Engineer: The target is a PIN domain protein from Photorhabdus.

Target sequence: MKRLLLDTHVFIWWLTNNSKLGPITRNILSRGANIVYVSAVTPWEISIKRSIGKLDFRADFEIAMEKNNFFPLPISHSHAEYAGDLPRYHSDPFDRMLIVQSQMEGLTLISADSIFSQYDIRLIDARM

Starting minibinder sequence: EKFSLKDFKIQVFKDENDILIFIIVNKKTKKVFIFYGIPDDDDEDDYDIYEGYQSGEDYDEETLEKLSKELKKLLKSGEISKDSDGKSFDFD

Here is the predicted structure of the unmutated complex.
């Protein structure tokens, strides 16, 4: 049993059946024994990037979560406070929040972005 | 219930698109508010402020509106700016 956290791109790739999400990762996400979390960061990041023209994706977040048996992960005050304390290998606040949540909640992050490997987290390469 | 800016801690981040991100925690209730600021096309020091997230089951629209107004004031005065990336503000 794995406790998994999706980054925003992996969430979108899953919902759109995008081939960038690799077959090993799809198998892991499909296992009923695994618990899949999607952070409150994800709908927030989608909304911002859509508003500035950097993303063309729309979905009802609650419906998508229910259809896929994904569990929402709220942002706690501890998550918020610790995001400022991370080493600044990466400055993107959305990614910093995911790193903090992965560390504090004991989750394995699923992402294709190699920058996450610079942090002390469990990581699955989404392309595999 | 009574709004006071000194009850909050504000962390400021800037992303690669020059969007400001405000991560705000009420020190008493531990409620989290997250806002983002998009710079105006005509005035790079003027920002439109949007809500990104609010923690908990109870939606606190009144505090959200007051925080949004205070963020606009802080940006206008220059107390918080695009150069505040990575900085925290505590108004005790």
């Amino acid at each position: 049993m794995k406790r998994l956290l999706l980054d925003t791109h992996v969430f979108i790739w899953w919902l759109t059946n995008n081939s960038k999400l690799g077959p090993i990762t799809r198998n892991i996400l499909s296992r009923g024994a695994n618990i899949v979390y999607v952070s409150a960061v994800t709908p927030w990041e989608i909304s911002i990037k859509r508003s500035i023209g950097k993303l063309d994706f729309r979905a009802d977040f609650e419906i998508a979560m229910e259809k896929n048996n994904f569990f929402p992960l709220p942002i706690s005050h501890s998550h918020a406070e610790y995001a400022g304390d991370l080493p600044r290998y990466h400055s993107d606040p959305f990614d910093r929040m995911l790193i903090v949540q992965s560390q504090m909640e004991g989750l394995t992050l699923i992402s294709a972005d190699s920058i996450f490997s610079q942090y002390d987290i469990r990581l699955i390469d989404a392309r595999m | 219930e009574k709004f006071s800016l000194k009850d909050f801690k504000i962390q400021v981040f800037k992303d690669e698109n020059d969007i400001l991100i405000f991560i705000i925690v009420n020190k008493k209730t531990k409620k989290v508010f997250i806002f983002y600021g998009i710079p105006d096309d005509d005035d790079e020091d003027d920002y439109d402020i949007y809500e990104g997230y609010q923690s908990g089951e109870d939606y606190d629209e009144e505090t959200l509106e007051k925080l949004s107004k205070e963020l606009k004031k802080l940006l206008k005065s220059g107390e918080i700016s695009k150069d505040s990336d990575g900085k925290s503000f505590d108004f005790d």

Analyst: All the structures and binding outcomes here are computed predictions, not measurements.

Engineer: The first design combines K30Y, in the binder's third strand, with Y53L, in its fourth. What happens?

Analyst: It is predicted to bind much more weakly than the starting design. Originally, binder Lys30 rests against target His77, while binder Tyr53 packs against target Ala40 and Ile75 and hydrogen-bonds to the Ile75 backbone. Leucine cannot make that side-chain bond, which may matter, but there is no reliable bound structure and neither substitution can be singled out. Both are dropped.

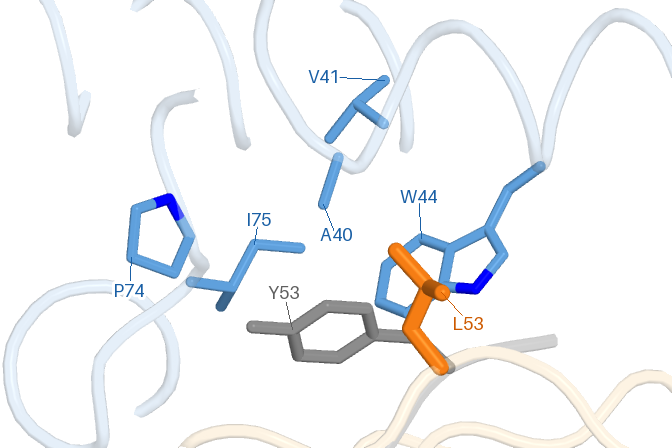
Y53L is shown with the old side chain in gray, the new one in orange, and target Ala40, Val41, Trp44, Pro74 and Ile75 in blue. In every panel, a dashed line is a polar contact in that particular model; the text follows the consensus of the predictions, so the two can differ.

Engineer: What about I34M, in the binder's third strand?

Analyst: Predicted binding is improved, making this the best design so far. Isoleucine lies against target Trp44, and methionine keeps that contact while also reaching target Ile75. Its longer, flexible side chain probably fits this hydrophobic patch better, even though binder Val25 loses its packing against target His77.

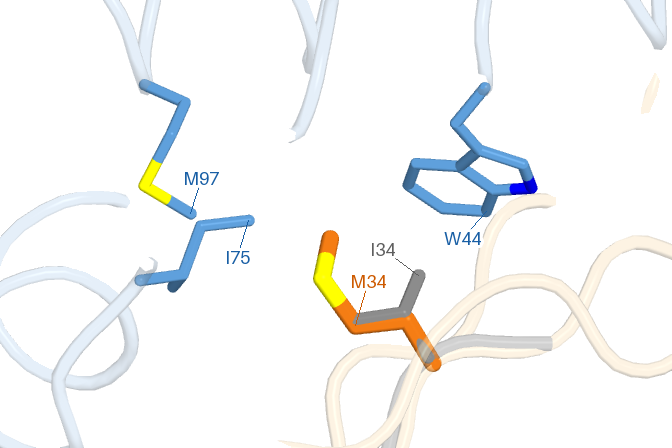
I34M is shown with target Trp44, Ile75 and Met97.

Engineer: With Met34 carried forward, how does N17K fare in a binder loop?

Analyst: The design is predicted to bind more weakly. Asparagine sits against target Ile52 and Lys54. Lysine gives up that packing and brings its positive charge close to Lys54, so repulsion is a likely contributor. The binder keeps Asn17.

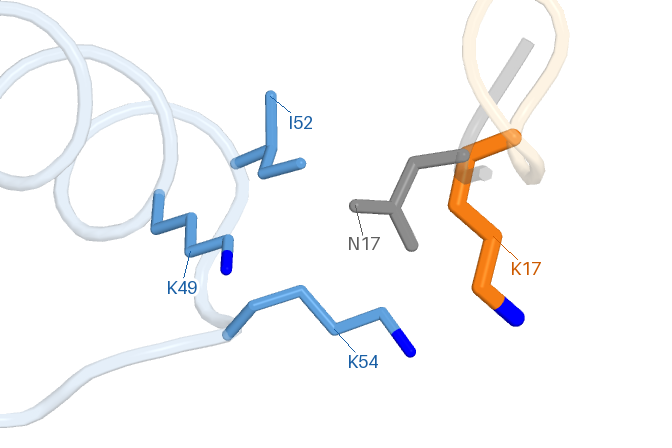
N17K is shown with target Lys49, Ile52 and Lys54.

Engineer: And E16Y, next door in the first strand?

Analyst: Predicted binding is greatly reduced, so Glu16 stays. This binder glutamate forms a salt bridge with target Lys49, although it also lies near the target's negatively charged Asp92. Tyrosine packs against Lys49 and hydrogen-bonds to it, but a neutral partner seems a poor replacement for the charge pair. Binder Phe13 also loses contact with target Arg96.

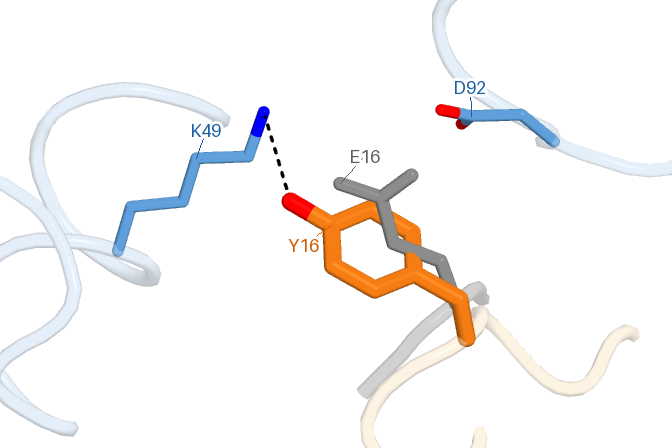
E16Y appears beside target Lys49 and Asp92.

Engineer: What does Q11E do, earlier in that strand?

Analyst: It reduces predicted binding and is set aside. Binder Gln11 hydrogen-bonds to the backbone of Ala80 and Gly84 in a target helix, whereas glutamate only grazes those residues and Glu81. Glutamate has a similar shape but lacks the amide's hydrogen-bond donor, which plausibly explains the loss.

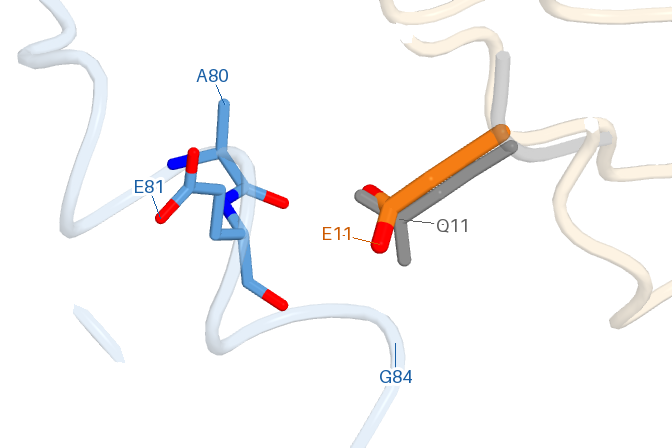
Q11E is shown with target Ala80, Glu81 and Gly84.

Engineer: Suppose the binder takes I19L in its second strand and S55V in a loop?

Analyst: That design is predicted to bind far more weakly. In the best design so far, binder Ile19 nestles against target Ile48 and Ile52, and binder Ser55 just brushes target Ile75. The altered binder cannot be placed on the target with confidence, so there are no new contacts to explain the drop or assign it to either substitution. Neither is kept.

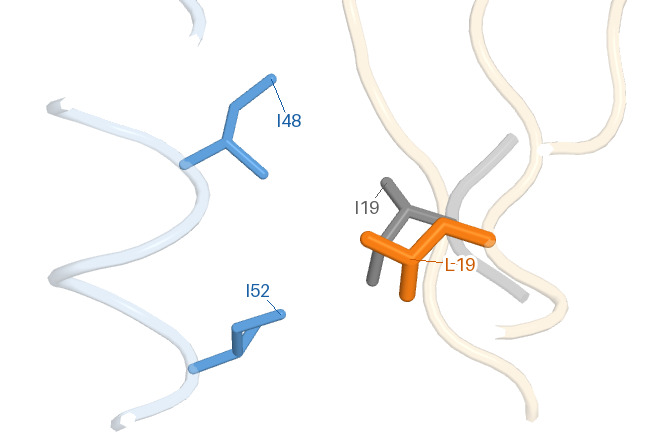
I19L appears beside target Ile48 and Ile52.

Engineer: Back in the first strand, how does Q11I compare with the best design so far?

Analyst: Predicted binding is reduced. Isoleucine makes only glancing contact with target Ala80, Glu81 and Gly84, and glutamine's backbone hydrogen bonds are gone. Elsewhere, binder Phe13 gains packing against target Ala83 and binder Val25 against target His77, while binder Asn17 loses it with target Lys54 and binder Val32 with target Ala80. As with glutamate, the missing donor is the likely cause, and Gln11 stays.

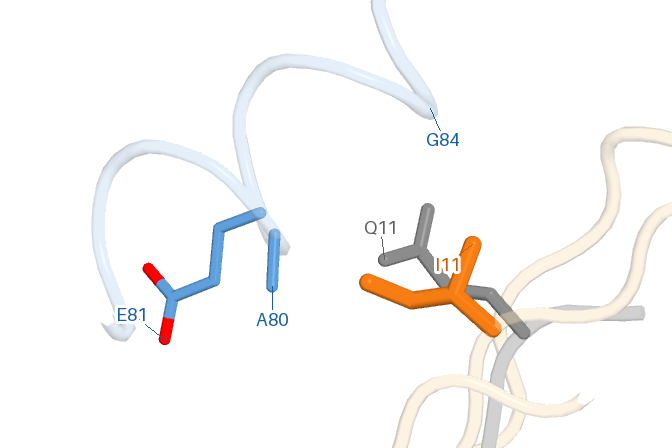
Q11I is shown with target Ala80, Glu81 and Gly84.

Engineer: What comes of pairing K14E in the first strand with Y36R in the third?

Analyst: The pair is predicted to bind more weakly and is dropped. Binder position 14 hardly reaches target Ser91 and Pro93 with either side chain. Binder Tyr36 packs against target Trp44 and Ile48, while arginine retains only Ile48. Losing the tryptophan contact could account for the result, though the charge reversal at position 14 may also contribute.

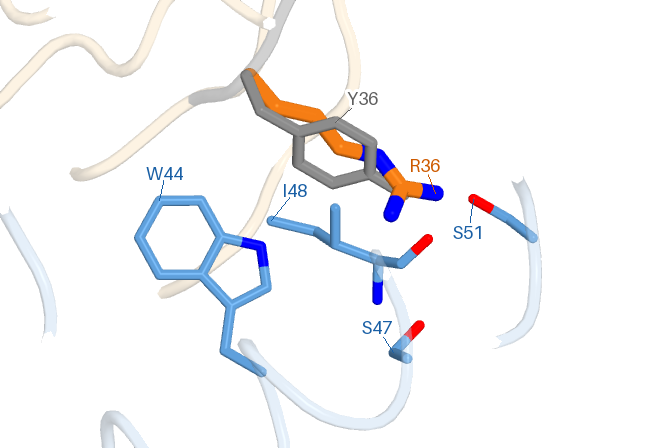
Y36R is shown with target Trp44, Ser47, Ile48 and Ser51.

Engineer: And V25K in the second strand, together with F35R in the third?

Analyst: Predicted binding is sharply reduced, and neither is retained. Binder Val25 only skims target His77, Ala80 and Glu81, and binder Phe35 scarcely meets target Trp44. No dependable complex emerges for the new design. Replacing hydrophobic strand residues with charged ones might disturb the binder's own fold, but the contacts do not settle it.

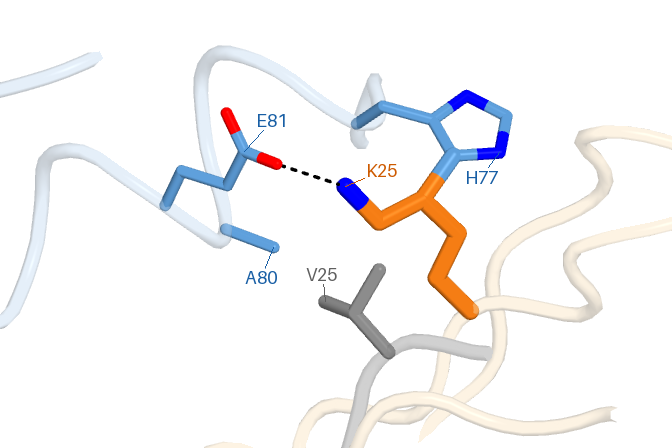
V25K appears beside target His77, Ala80 and Glu81.

Engineer: How about Q11F in the first strand, with K82F in a binder loop?

Analyst: This design is predicted to bind more weakly. Binder Phe11 lies against target Glu81 and Gly84 but lacks glutamine's hydrogen bonds. Binder position 82 has no stable target contact before or after, and binder Asp85 gains packing against target Arg88. The result fits a need for the amide at position 11, although K82F cannot be ruled out. Both are discarded.

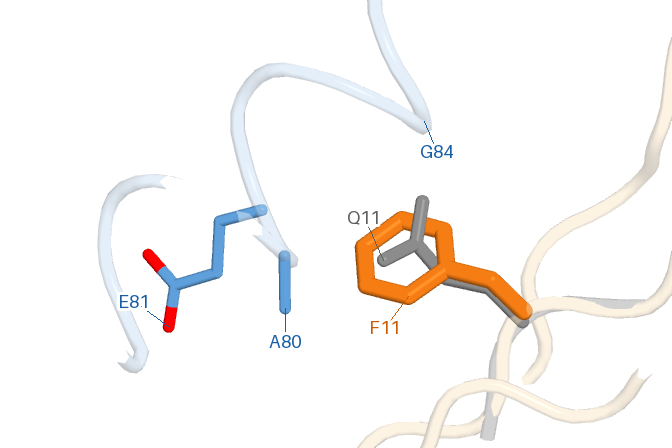
Q11F is shown with target Ala80, Glu81 and Gly84.

Engineer: What does Y36E do in the third strand?

Analyst: The design is predicted to bind more tightly. Where tyrosine packs against target Trp44 and Ile48, glutamate keeps the Ile48 contact and forms a hydrogen bond with Trp44. A carboxylate is a good acceptor for the indole NH, which probably explains the gain. Y36E joins I34M in the best design so far.

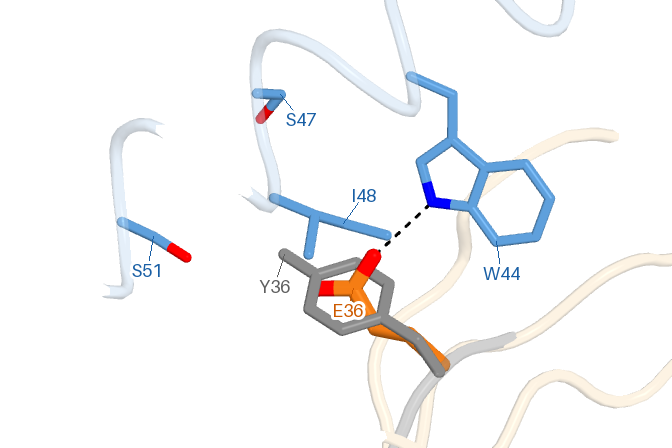
Y36E is shown with target Trp44, Ser47, Ile48 and Ser51.

Engineer: On that background, what is the effect of K14L in the first strand?

Analyst: Predicted binding is essentially unchanged. Lysine has only marginal contact with target Ser91 and Pro93, and leucine with Ser91, so this position seems to contribute little directly. Binder Ile19 loses its packing against target Ile52 at no evident cost. Lys14 remains.

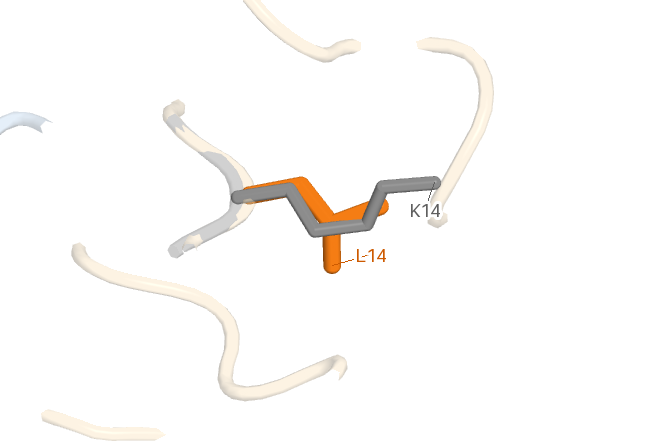
K14L is shown with no target residue close enough to be drawn.

Engineer: What happens with D15Y in the first strand and I19V in the second?

Analyst: Together they improve predicted binding. Binder Asp15 packs only against target Pro93, whereas tyrosine spreads across target Glu45, Ile48, Asp92, Pro93 and Phe94 and hydrogen-bonds to Glu45. Binder Ile19 rests on target Ile52, but the shorter valine hardly reaches it or Ile48. Binder Glu16 also gains a salt bridge with target Lys54.

Replacing a small acid with a broad ring near acidic target residues looks like the main benefit, but the substitutions are not tested separately. Both enter the best design so far.

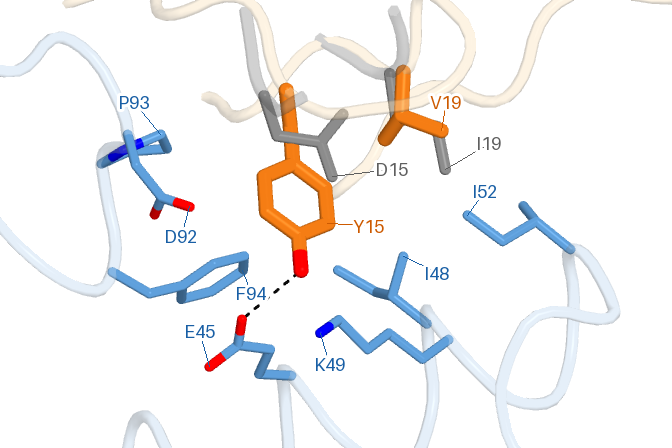
D15Y and I19V are shown with target Glu45, Ile48, Lys49, Ile52, Asp92, Pro93 and Phe94.

Engineer: And Y15F, which removes that tyrosine's hydroxyl?

Analyst: It is predicted to bind about as tightly. Phenylalanine loses the hydrogen bond to target Glu45 and the packing against Pro93, but still contacts Glu45, Ile48, Asp92 and Phe94 and adds target Lys49. This suggests that the ring matters more than the hydroxyl. The binder keeps Tyr15.

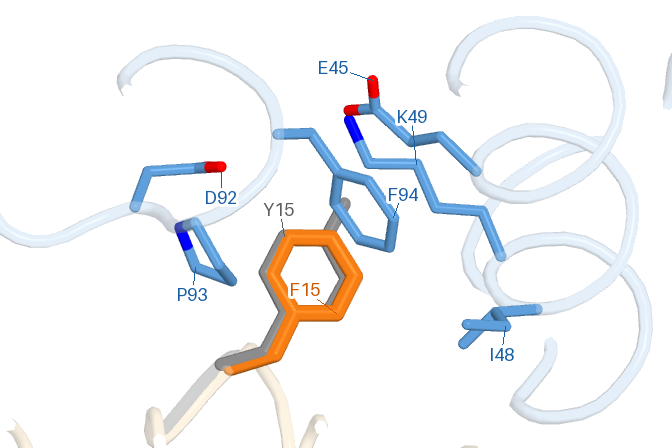
Y15F is shown with target Glu45, Ile48, Lys49, Asp92, Pro93 and Phe94.

Engineer: How does M34E fare in the third strand?

Analyst: Predicted binding is greatly reduced, so Met34 stays. Methionine spans target Trp44 and Ile75, while glutamate contacts only Trp44. Packing is also lost between binder Phe13 and target Arg96, and between binder Glu36 and Trp44. A charge is probably costly in this hydrophobic patch, even though glutamate suits binder position 36, where it finds a hydrogen-bond partner.

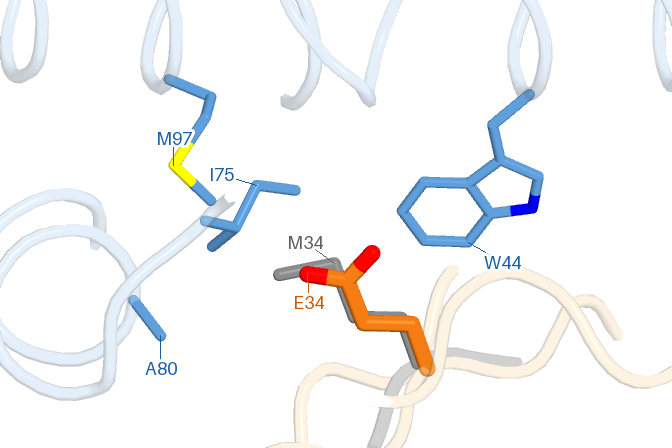
M34E appears beside target Trp44, Ile75, Ala80 and Met97.

Engineer: What about K30Y by itself, in the same strand?

Analyst: It leaves predicted binding about the same and is not adopted. Tyrosine leans on target His77 as lysine does, while binder Tyr15 loses its packing against target Pro93. This points to Y53L as the likelier cause of the first design's large drop, although the binder has changed elsewhere since then.

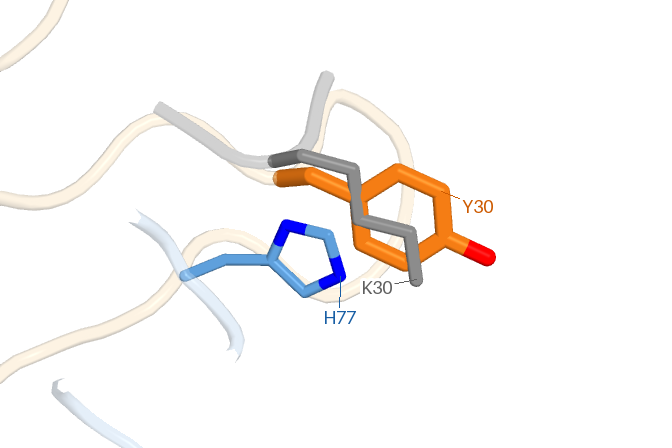
K30Y is shown with target His77.

Engineer: And K30R at that position?

Analyst: Predicted binding is again effectively unchanged. Arginine preserves both lysine's positive charge and its contact with target His77. Since tyrosine serves equally well, the site appears to accept various large side chains, charged or not. Lys30 stays.

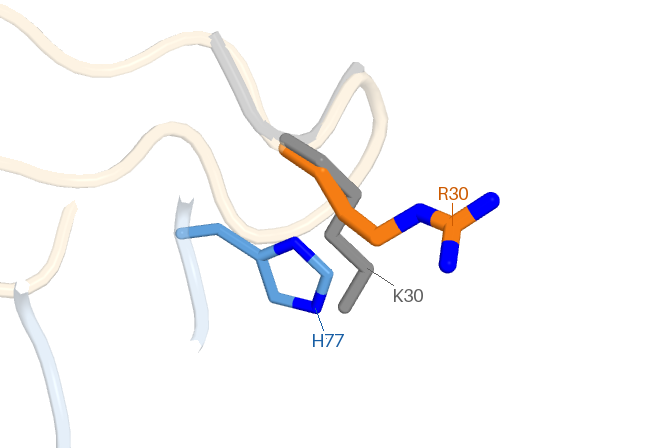
K30R appears beside target His77.

Engineer: Which design is best overall?

Analyst: The one carrying D15Y, I19V, I34M and Y36E. It is predicted to bind much more tightly than the starting design, and its interface is modelled with confidence.

Its sequence is: EKFSLKDFKIQVFKYENDVLIFIIVNKKTKKVFMFEGIPDDDDEDDYDIYEGYQSGEDYDEETLEKLSKELKKLLKSGEISKDSDGKSFDFD

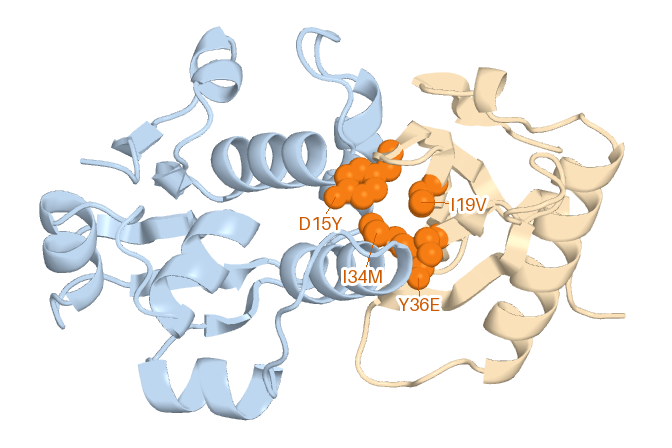
The whole final complex is shown with the target in pale blue, the binder in pale orange, and the side chains from D15Y, I19V, I34M and Y36E as orange spheres.

Engineer: So what does this target want from a binder?

Analyst: The predictions favor strands that present hydrophobic side chains among well-placed polar ones. Binder position 34 suits a flexible, nonpolar methionine reaching target Trp44 and Ile75, and position 36 suits a glutamate that accepts a hydrogen bond from Trp44. At binder position 15, either tyrosine or phenylalanine covers the surface around target Ile48 and Phe94, though the ring's benefit is seen only alongside I19V.

They also favor keeping the binder's Gln11 amide for the target backbone, its acidic Glu16 for target Lys49 and Lys54, its neutral Asn17 beside Lys54, and probably its Tyr53 against target Ile75. Binder Phe13, Ile21, Ile23 and Val32 supply further packing, and binder Asp85 pairs with target Arg88, but these positions are untested. Binder position 30 is tolerant, and position 14 accepts leucine.

For tighter predicted binding, avoid losing the donor at binder position 11 or the negative charge at 16, placing a positive charge at 17, or putting an acid into the hydrophobic contact at 34.